Researcher: The target is a bacterial methylated-DNA--protein-cysteine methyltransferase, a DNA repair protein: MIGRSIKLSIGDITVWKDDYGIAKITMESGHSSDDSLLLEAQRQLLEYDKGKLKYFELPLSLHGTNFQKKVWNELLNIPWGKTISYSEIANNIGHNKAYRAVGTAVGENPVPIIIPCHRVIRKDGKLGGFALGTLIKYKLLSIENDKYV

The starting design is a 65-residue minibinder: NKEELKALIKETKYFFKLAIVRYKKAKKAIKNGADRKEDAALLKSFINAFKEDLKEYEEKLKKLQ

Backbone model:
């Protein structure tokens, strides 16, 4: 894989692509590929960080089980500025009994921010899993919701 | 490393305090009739999570010293 590091308000990230699309986001720096897809991902991520872009249009290359991909694809349906619960995701993909497995799959999201796992919360007063931690989840939701001002 | 952990603690404390301020604003708005109950509940969840994170981070920092 090749990567490009980007400075965002939430911290430094690296976007990674393979031959088929964007495959991973990590919290690291020092990568400088000028690949055209990575440059376009940078452009969209910088606009998102400024509150100007609400929907990503990037090809994704997701590797995982069929169940994980169902969960990650359902996350893509959560609108900017909205949140839903883990049980709602489980219901939406037809796996009501598997809500713990849904939580695990949400936390294993390989492409956070672009696949919006930060938009999933628990209704019981706990935040649940998030690939990049509590602080970044708070910052991302703050970008998307001016009520936190 | 030790310096990264110190920076994380400092930033987490900043956002912990900000979440408390926002929570109090949401609670006041609810008293004045605003539909902000879900916002307040989410902010409280973050406050509790930041509190737990800070406990963990400060224990780790002590072990590195």
């Amino acid at each position: 894989m090749i990567g490009r590091s980007i400075k965002l308000s939430i911290g430094d990230i690296t976007v990674w692509k393979d031959d088929y699309g964007i495959a991973k986001i990590t919290m690291e720096s020092g990568h400088s590929s000028d690949d055209s897809l990575l440059l376009e991902a940078q452009r969209q991520l910088l606009e998102y960080d400024k509150g100007k872009l609400k929907y990503f249009e990037l090809p994704l290359s997701l590797h995982g089980t069929n169940f994980q991909k169902k969960v990650w694809n359902e996350l893509l349906n959560i609108p900017w500025g909205k949140t839903i619960s883990y049980s709602e995701i489980a219901n939406n993909i037809g796996h009501n009994k598997a809500y713990r497995a849904v939580g695990t799959a949400v936390g294993e999201n390989p492409v956070p921010i672009i696949i919006p796992c930060h938009r999933v919360i628990r209704k019981d007063g706990k935040l649940g899993g998030f690939a990049l931690g509590t602080l970044i989840k708070y910052k991302l939701l703050s970008i998307e919701n001016d009520k936190y001002v | 490393n030790k310096e990264e952990l110190k920076a994380l603690i400092k930033e987490t404390k900043y956002f912990f305090k900000l979440a408390i301020v926002r929570y109090k604003k949401a609670k006041k708005a609810i008293k004045n009739g605003a539909d902000r109950k879900e916002d307040a509940a989410l902010l409280k969840s973050f406050i509790n999570a930041f509190k737990e994170d800070l406990k963990e981070y400060e224990e780790k920092l002590k072990k590195l010293q």

How does it sit?

Modeller: All structures and binding effects here are computed, not measured, and may be mistaken. Residues numbered up to 65 are the binder's, and higher ones the target's. The binder's first helix sets Phe15 against Leu135, Tyr138 and Lys139, while Glu11 forms a salt bridge with Lys139. Its second helix lays Phe46 and Phe50 against Thr134 and Tyr138, and Ser45 along the loop around Gly125. Arg22 and Leu43 reach Tyr148, near the target's C-terminus.

Researcher: With that as the baseline, what about Phe50→Met? The ring rests on Thr134, Leu135 and Tyr138.

Modeller: Computed binding goes down. Methionine only grazes Thr134 and Leu135 and loses Tyr138. A flexible chain probably covers this patch less well than a flat ring.

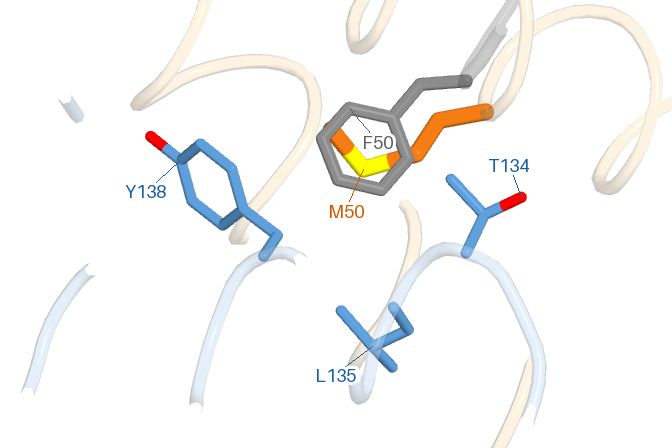
Phe50→Met beside Thr134, Leu135 and Tyr138, with the old side chain gray, the new one orange and target residues blue. The close-ups each come from a single predicted structure, whose polar contacts are dashed; the text goes by what most predictions agree on, which may be fewer bonds.

Researcher: And Leu18→Arg + Asp39→Glu + Phe50→Tyr? Leu18 brushes Tyr138, Asp39 brushes Asn145 and Lys147, and Phe50 covers its patch.

Modeller: This variant underperforms badly in silico. It has no reliable pose, so contacts cannot show which swap is responsible.

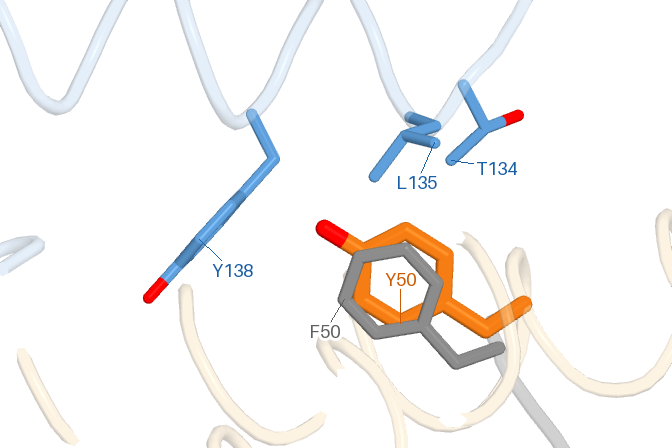
Phe50→Tyr with the target's Thr134, Leu135 and Tyr138.

Researcher: What does Ser45→Asp do? The serine hydrogen-bonds to Gly125's backbone and lies against Leu127.

Modeller: It is predicted to impair binding. Aspartate leans on Lys126 but gives up both earlier contacts. In these surroundings, a nearby positive charge apparently does not repay the loss.

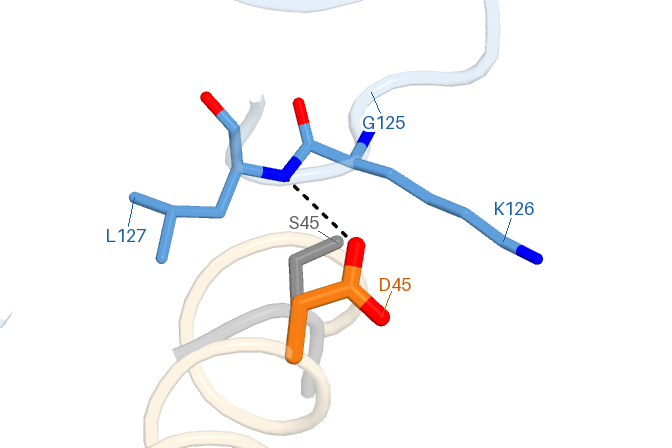
Ser45→Asp near Gly125, Lys126 and Leu127.

Researcher: How about Phe15→Tyr + Leu43→Phe + Ala49→Asn? Phe15 meets Leu135, Tyr138 and Lys139, Leu43 meets Tyr148, and Ala49 hardly reaches Leu127 and Thr134.

Modeller: The variant outperforms in silico and becomes the baseline. Tyr15 keeps the same partners, Phe43 spans Tyr138, Lys147 and Tyr148, and Asn49 settles against Leu127 and Thr134. Arg22 loses its hydrogen bonds to Tyr138 and Ser142. Fuller packing may explain the gain, though no single swap can be credited.

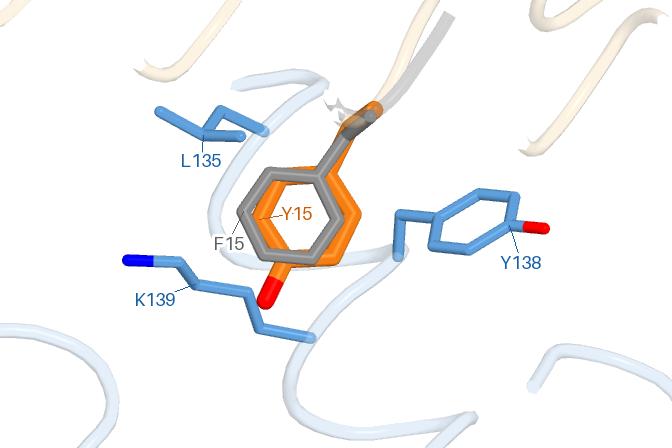
Phe15→Tyr against Leu135, Tyr138 and Lys139.

Researcher: Consider Leu8→Val + Glu38→Gln + Asp53→Asn. The old residues make only glancing contact: Leu8 with Leu135, Glu38 with Lys123 and Gly125, Asp53 with Thr134.

Modeller: Here computed binding goes down. Val8 has no stable contact, Gln38 hydrogen-bonds to Lys123's backbone, and Asn53 still just skims Thr134. These small shifts don't explain the drop.

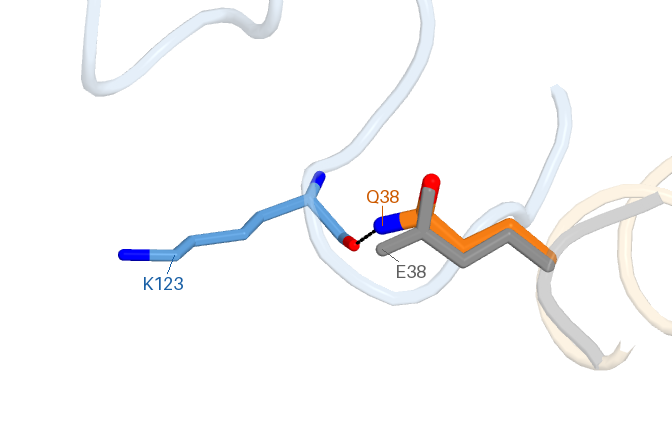
Glu38→Gln beside the target's Lys123.

Researcher: And Tyr15→Phe + Leu18→Tyr + Phe43→Glu? Tyr15 lies on Leu135, Tyr138 and Lys139, Leu18 on Val149, and Phe43 on Tyr138, Lys147 and Tyr148.

Modeller: Together they are predicted to impair binding severely. Phe15 keeps its partners, and Tyr18 trades Val149 for Tyr138. Glu43 hydrogen-bonds to Tyr138 but loses Lys147. Placing a carboxylate between aromatic rings may be costly, since it must shed water, but that swap is not isolated.

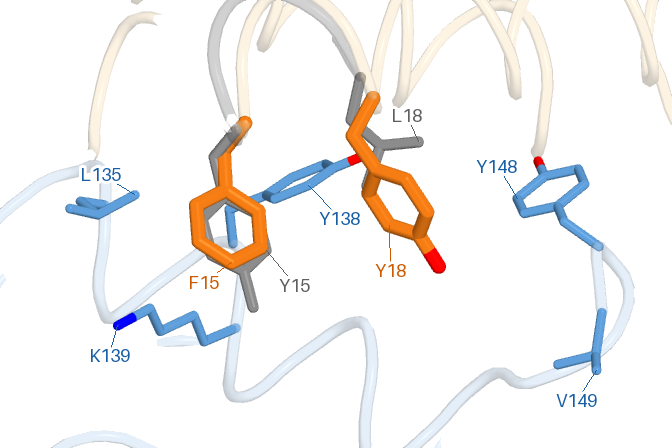
Tyr15→Phe and Leu18→Tyr with Leu135, Tyr138, Lys139, Tyr148 and Val149.

Researcher: What about Arg22→Asn? The arginine now rests on Val149 and hydrogen-bonds to its backbone.

Modeller: Computed binding goes up, and this becomes the baseline. Asn22 hydrogen-bonds to Tyr138 and to Tyr148's backbone. A short amide, able to both donate and accept, plausibly links them with less flexibility to give up.

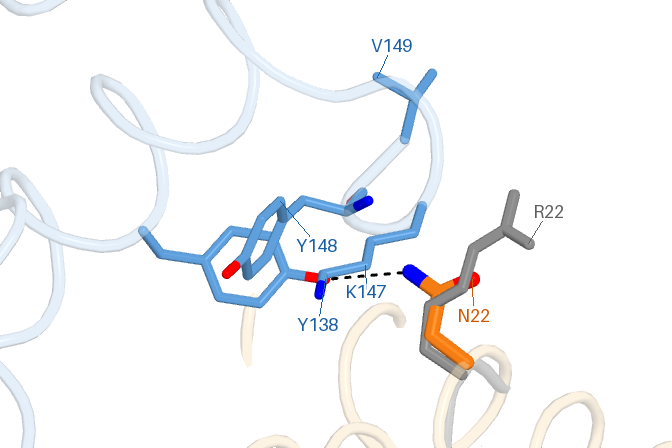
Arg22→Asn among Tyr138, Lys147, Tyr148 and Val149.

Researcher: Does Phe43→Tyr matter? That ring touches Tyr138, Lys147 and Tyr148.

Modeller: It underperforms in silico. Tyrosine gains a hydrogen bond to Lys147's backbone and keeps Tyr148, but no longer presses against Tyr138 or Lys147. The hydroxyl probably shifts the ring from a better fit.

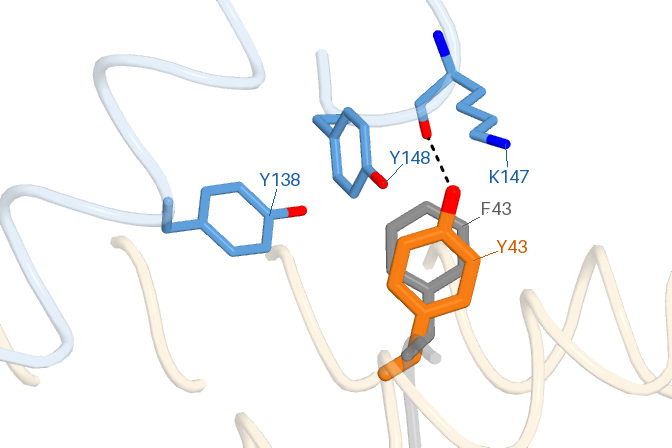
Phe43→Tyr next to Tyr138, Lys147 and Tyr148.

Researcher: Take Glu11→Asp + Phe46→Leu + Asn49→Ser. Glu11 touches Leu135 and pairs with Lys139. Phe46 covers Leu127, Thr134, Tyr138 and Leu141, and Asn49 meets Leu127 and Thr134.

Modeller: Computed binding goes down sharply. Asp11 keeps the salt bridge, and Ser49 hydrogen-bonds to Thr134 while leaving Leu127. Leu46 loses Thr134 and Leu141. Thinner nonpolar packing at the centre is a plausible cause, though the swaps can't be separated.

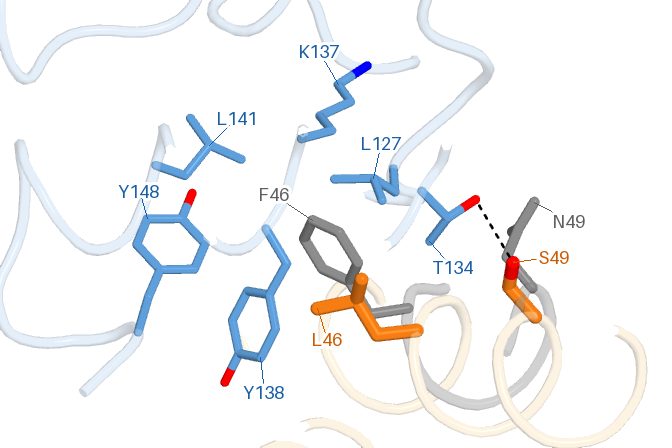
Phe46→Leu and Asn49→Ser facing Leu127, Thr134, Tyr138 and Leu141.

Researcher: What of Leu18→Gln + Asn22→Ser + Leu42→Phe? Leu18 contacts Tyr138 and Val149, Asn22 links Tyr138 with Tyr148, and Leu42 rests on Tyr148.

Modeller: The variant underperforms by a wide margin in silico. Gln18 scarcely reaches Tyr138, Ser22 bonds to Val149's backbone instead, and Phe42 moves to Ile121. Each loosens the hold on the target's tyrosines, which may add up.

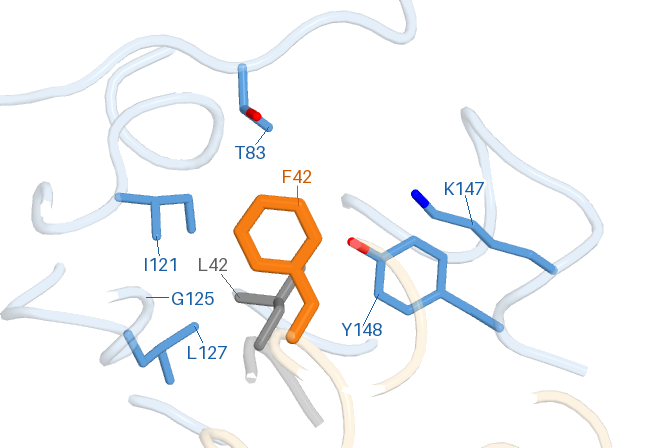
Leu42→Phe near Ile121, Leu127 and Tyr148.

Researcher: And Arg36→Lys + Leu42→Thr + Phe50→Trp? Arg36, in the binder's loop, grazes Lys147. Leu42 touches Tyr148, and Phe50 touches Thr134, Leu135 and Tyr138.

Modeller: These are predicted to impair binding greatly, and no dependable pose emerges. Threonine may be too small or tryptophan too bulky, but that is conjecture.

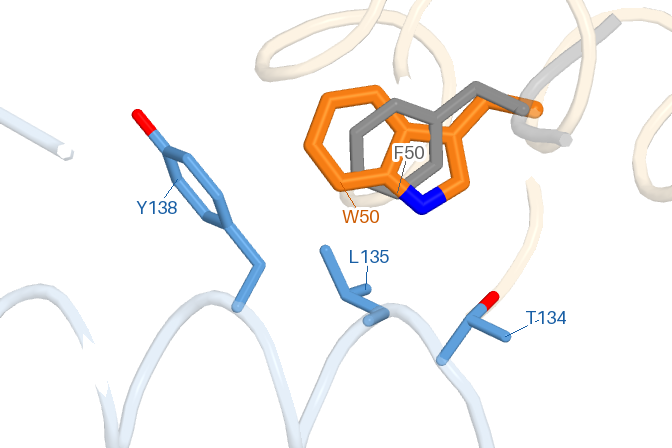
Phe50→Trp with Thr134, Leu135 and Tyr138.

Researcher: How does Leu18→Met + Asp39→Trp + Phe50→Ile fare? Leu18 lies on Tyr138 and Val149, Asp39 forms a salt bridge with Lys147, and Phe50 sits as before.

Modeller: Computed binding goes far down, with the binder's placement uncertain. Removing both a charge pair and an aromatic ring could account for it.

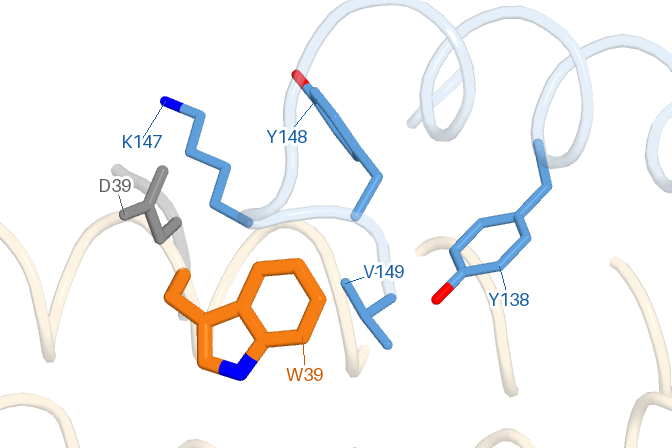
Asp39→Trp near Tyr138, Lys147, Tyr148 and Val149.

Researcher: What happens with Glu11→Ala + Phe43→Tyr + Ser45→Arg? Glu11 pairs with Lys139, Phe43 spans Tyr138, Lys147 and Tyr148, and Ser45 now lies against Lys126 and Leu127.

Modeller: It underperforms heavily in silico and yields no trustworthy pose. Tyr43 is already unfavourable alone. Alanine also cannot form the salt bridge, and arginine might be repelled by Lys126.

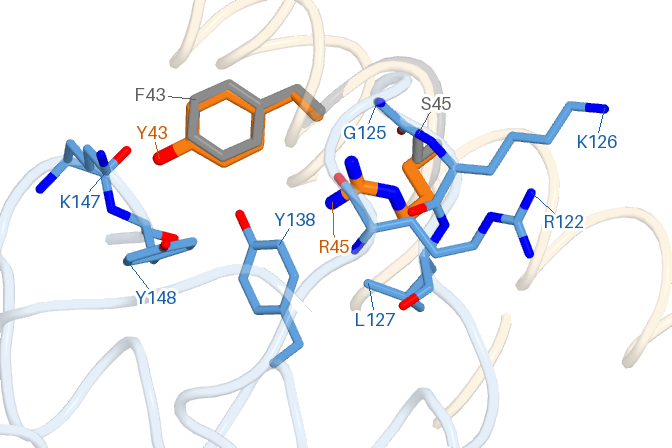
Phe43→Tyr and Ser45→Arg, laid onto the earlier design's pose, near Lys126, Leu127, Tyr138, Lys147 and Tyr148.

Researcher: And Glu11→Leu + Phe43→Gln + Phe46→Trp? Glu11 and Phe43 have those same partners, and Phe46 covers Leu127, Thr134, Tyr138 and Leu141.

Modeller: The combination is predicted to impair binding substantially. The pose is too uncertain to read, though losing a charge pair and one ring while enlarging another could disrupt the fit.

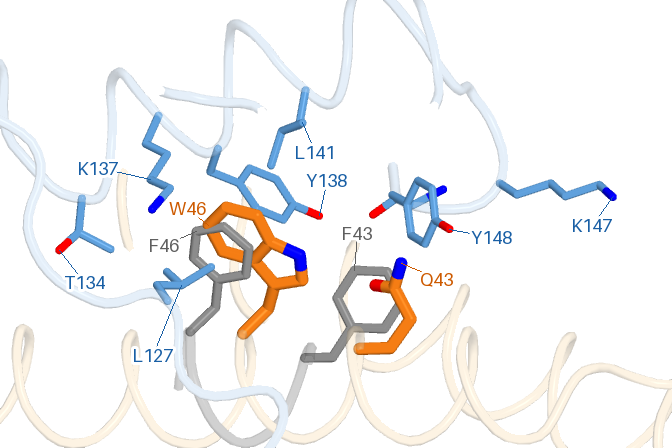
Phe46→Trp and Phe43→Gln with Leu127, Thr134, Tyr138, Leu141, Lys147 and Tyr148.

Researcher: Consider Tyr15→Gly + Phe43→Glu + Ser45→Tyr. Tyr15 covers Leu135, Tyr138 and Lys139, Phe43 sits by Tyr138, Lys147 and Tyr148, and Ser45 by Lys126 and Leu127.

Modeller: Computed binding goes down steeply. Gly15 hardly reaches the target, Glu43 hydrogen-bonds to both tyrosines, and Tyr45 shifts to Ile121 and Gly125. The new bonds probably cannot replace the lost ring packing, and glycine tends to weaken helices.

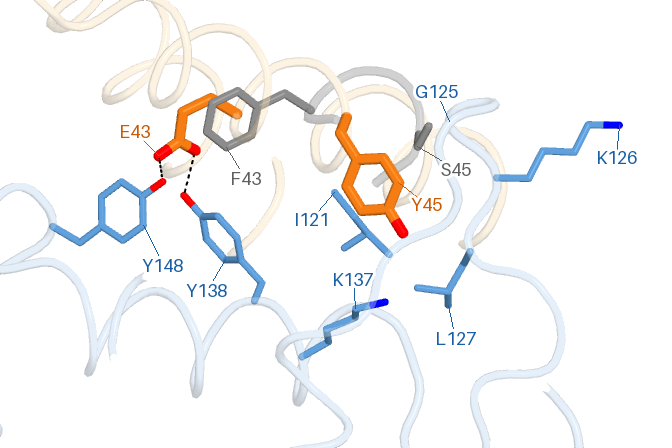
Ser45→Tyr and Phe43→Glu among Ile121, Gly125, Tyr138 and Tyr148.

Researcher: What about Ala19→Pro, in the first helix? The alanine only brushes Tyr138.

Modeller: Computed binding is about level, so the baseline stays. Proline settles on Tyr138, while Tyr15 loses that contact and Leu18 loses Val149. Gains and losses may cancel, although proline usually strains a helix.

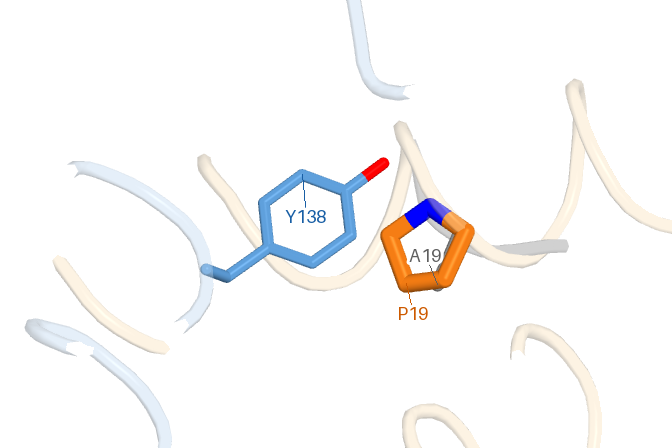
Ala19→Pro beside the target's Tyr138.

Researcher: And Glu38→Lys + Ala41→Ile + Ser45→Asp? Glu38 has no lasting contact, Ala41 skims Gly125, and Ser45 lies against Lys126 and Leu127.

Modeller: This is predicted to improve binding and becomes the baseline. Lys38 hydrogen-bonds to Lys123's backbone, and Ile41 rests on Gly125 and Lys126. Asp45 keeps serine's partners and adds a bond to Leu127's backbone. Together they seem to grip the target's loop better. Since Ser45→Asp alone underperforms in the starting design, its effect may depend on its neighbours, or the other swaps may supply the gain.

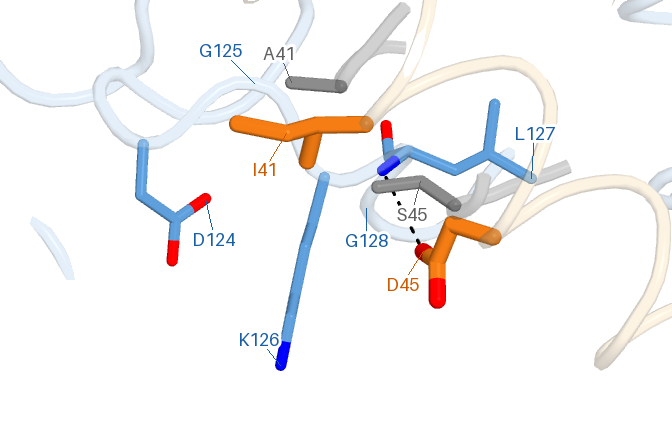
Ser45→Asp and Ala41→Ile along the target loop from Asp124 to Gly128.

Researcher: How about Asn22→Asp + Ile41→Leu + Phe46→Trp? Asn22 links Tyr138 with Tyr148, Ile41 meets Gly125 and Lys126, and Phe46 meets Leu127, Thr134 and Tyr138.

Modeller: It underperforms markedly in silico. Asp22 keeps the Tyr138 bond, but its backbone bond moves to Val149. Trp46 additionally reaches Lys137 and Tyr148, while Leu41 loses steady contact and Lys38 lets go of Lys123. The larger ring might push the binder off the loop, though no swap is isolated.

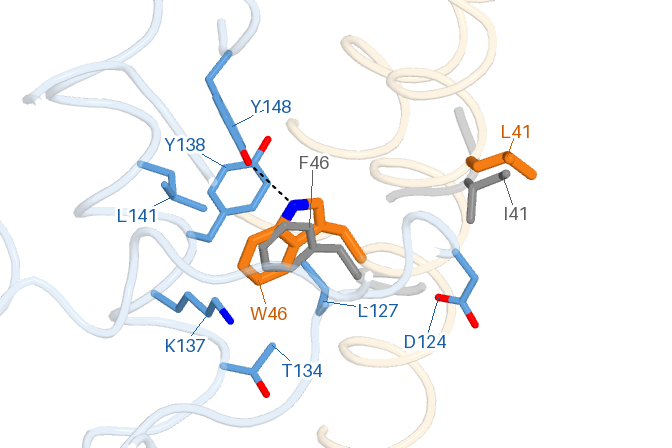
Phe46→Trp and Ile41→Leu with Asp124, Leu127, Thr134, Lys137, Tyr138 and Tyr148.

Researcher: And Tyr15→Glu? The tyrosine lies across Leu135, Tyr138 and Lys139.

Modeller: Computed binding goes down a long way. Glutamate touches the same residues, and Glu11 loses Leu135, so contacts alone explain little. This spot likely needs a broad ring over its nonpolar surface more than another charge near Lys139.

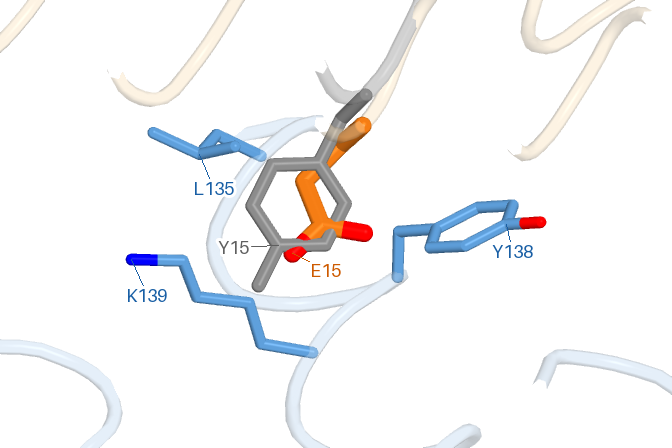
Tyr15→Glu against Leu135, Tyr138 and Lys139.

Researcher: Which design is best overall?

Modeller: The one carrying Phe15→Tyr + Arg22→Asn + Glu38→Lys + Ala41→Ile + Leu43→Phe + Ser45→Asp + Ala49→Asn. It far outperforms the start in silico, with a confidently predicted interface.

Its sequence is: NKEELKALIKETKYYFKLAIVNYKKAKKAIKNGADRKKDAILFKDFINNFKEDLKEYEEKLKKLQ

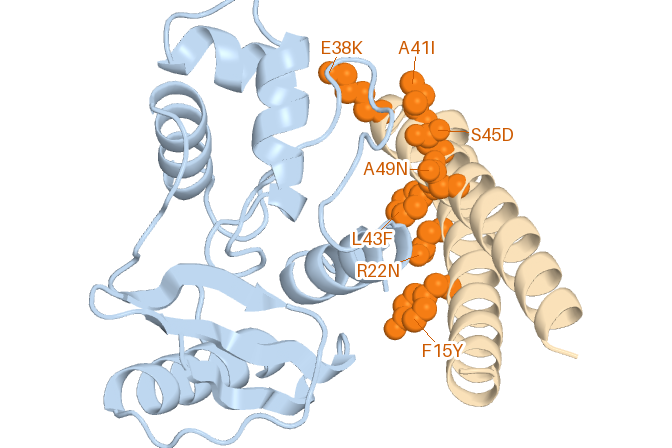
The whole final complex, with the target pale blue, the binder pale orange and side chains that differ from the start as orange spheres.

Researcher: So what does this target want from a binder?

Modeller: The predictions favour aromatic rings around the target's Tyr138: Tyr15 by Leu135 and Lys139, Phe43 by Tyr148, Phe46 by Leu127, and Phe50 by Thr134. Single swaps support this at 15, 43 and 50, while the evidence at 46 comes only from combinations. They also favour a short amide at 22, bonding to Tyr138 and Tyr148's backbone.

Around that core, with less certain individual roles, the best design keeps leucines at 18 and 42, Asn49 against Thr134, and the acids Glu11 and Asp39 opposite Lys139 and Lys147. Lys38, Ile41 and Asp45 hold the loop from Lys123 to Leu127 and are favoured as a set.

The predictions argue against replacing the central rings with charged or flexible side chains, or adding a hydroxyl at 43. Tryptophan at 46 or 50 appears only in variants that underperform badly, and an extra hydrogen bond that costs packing tends not to pay.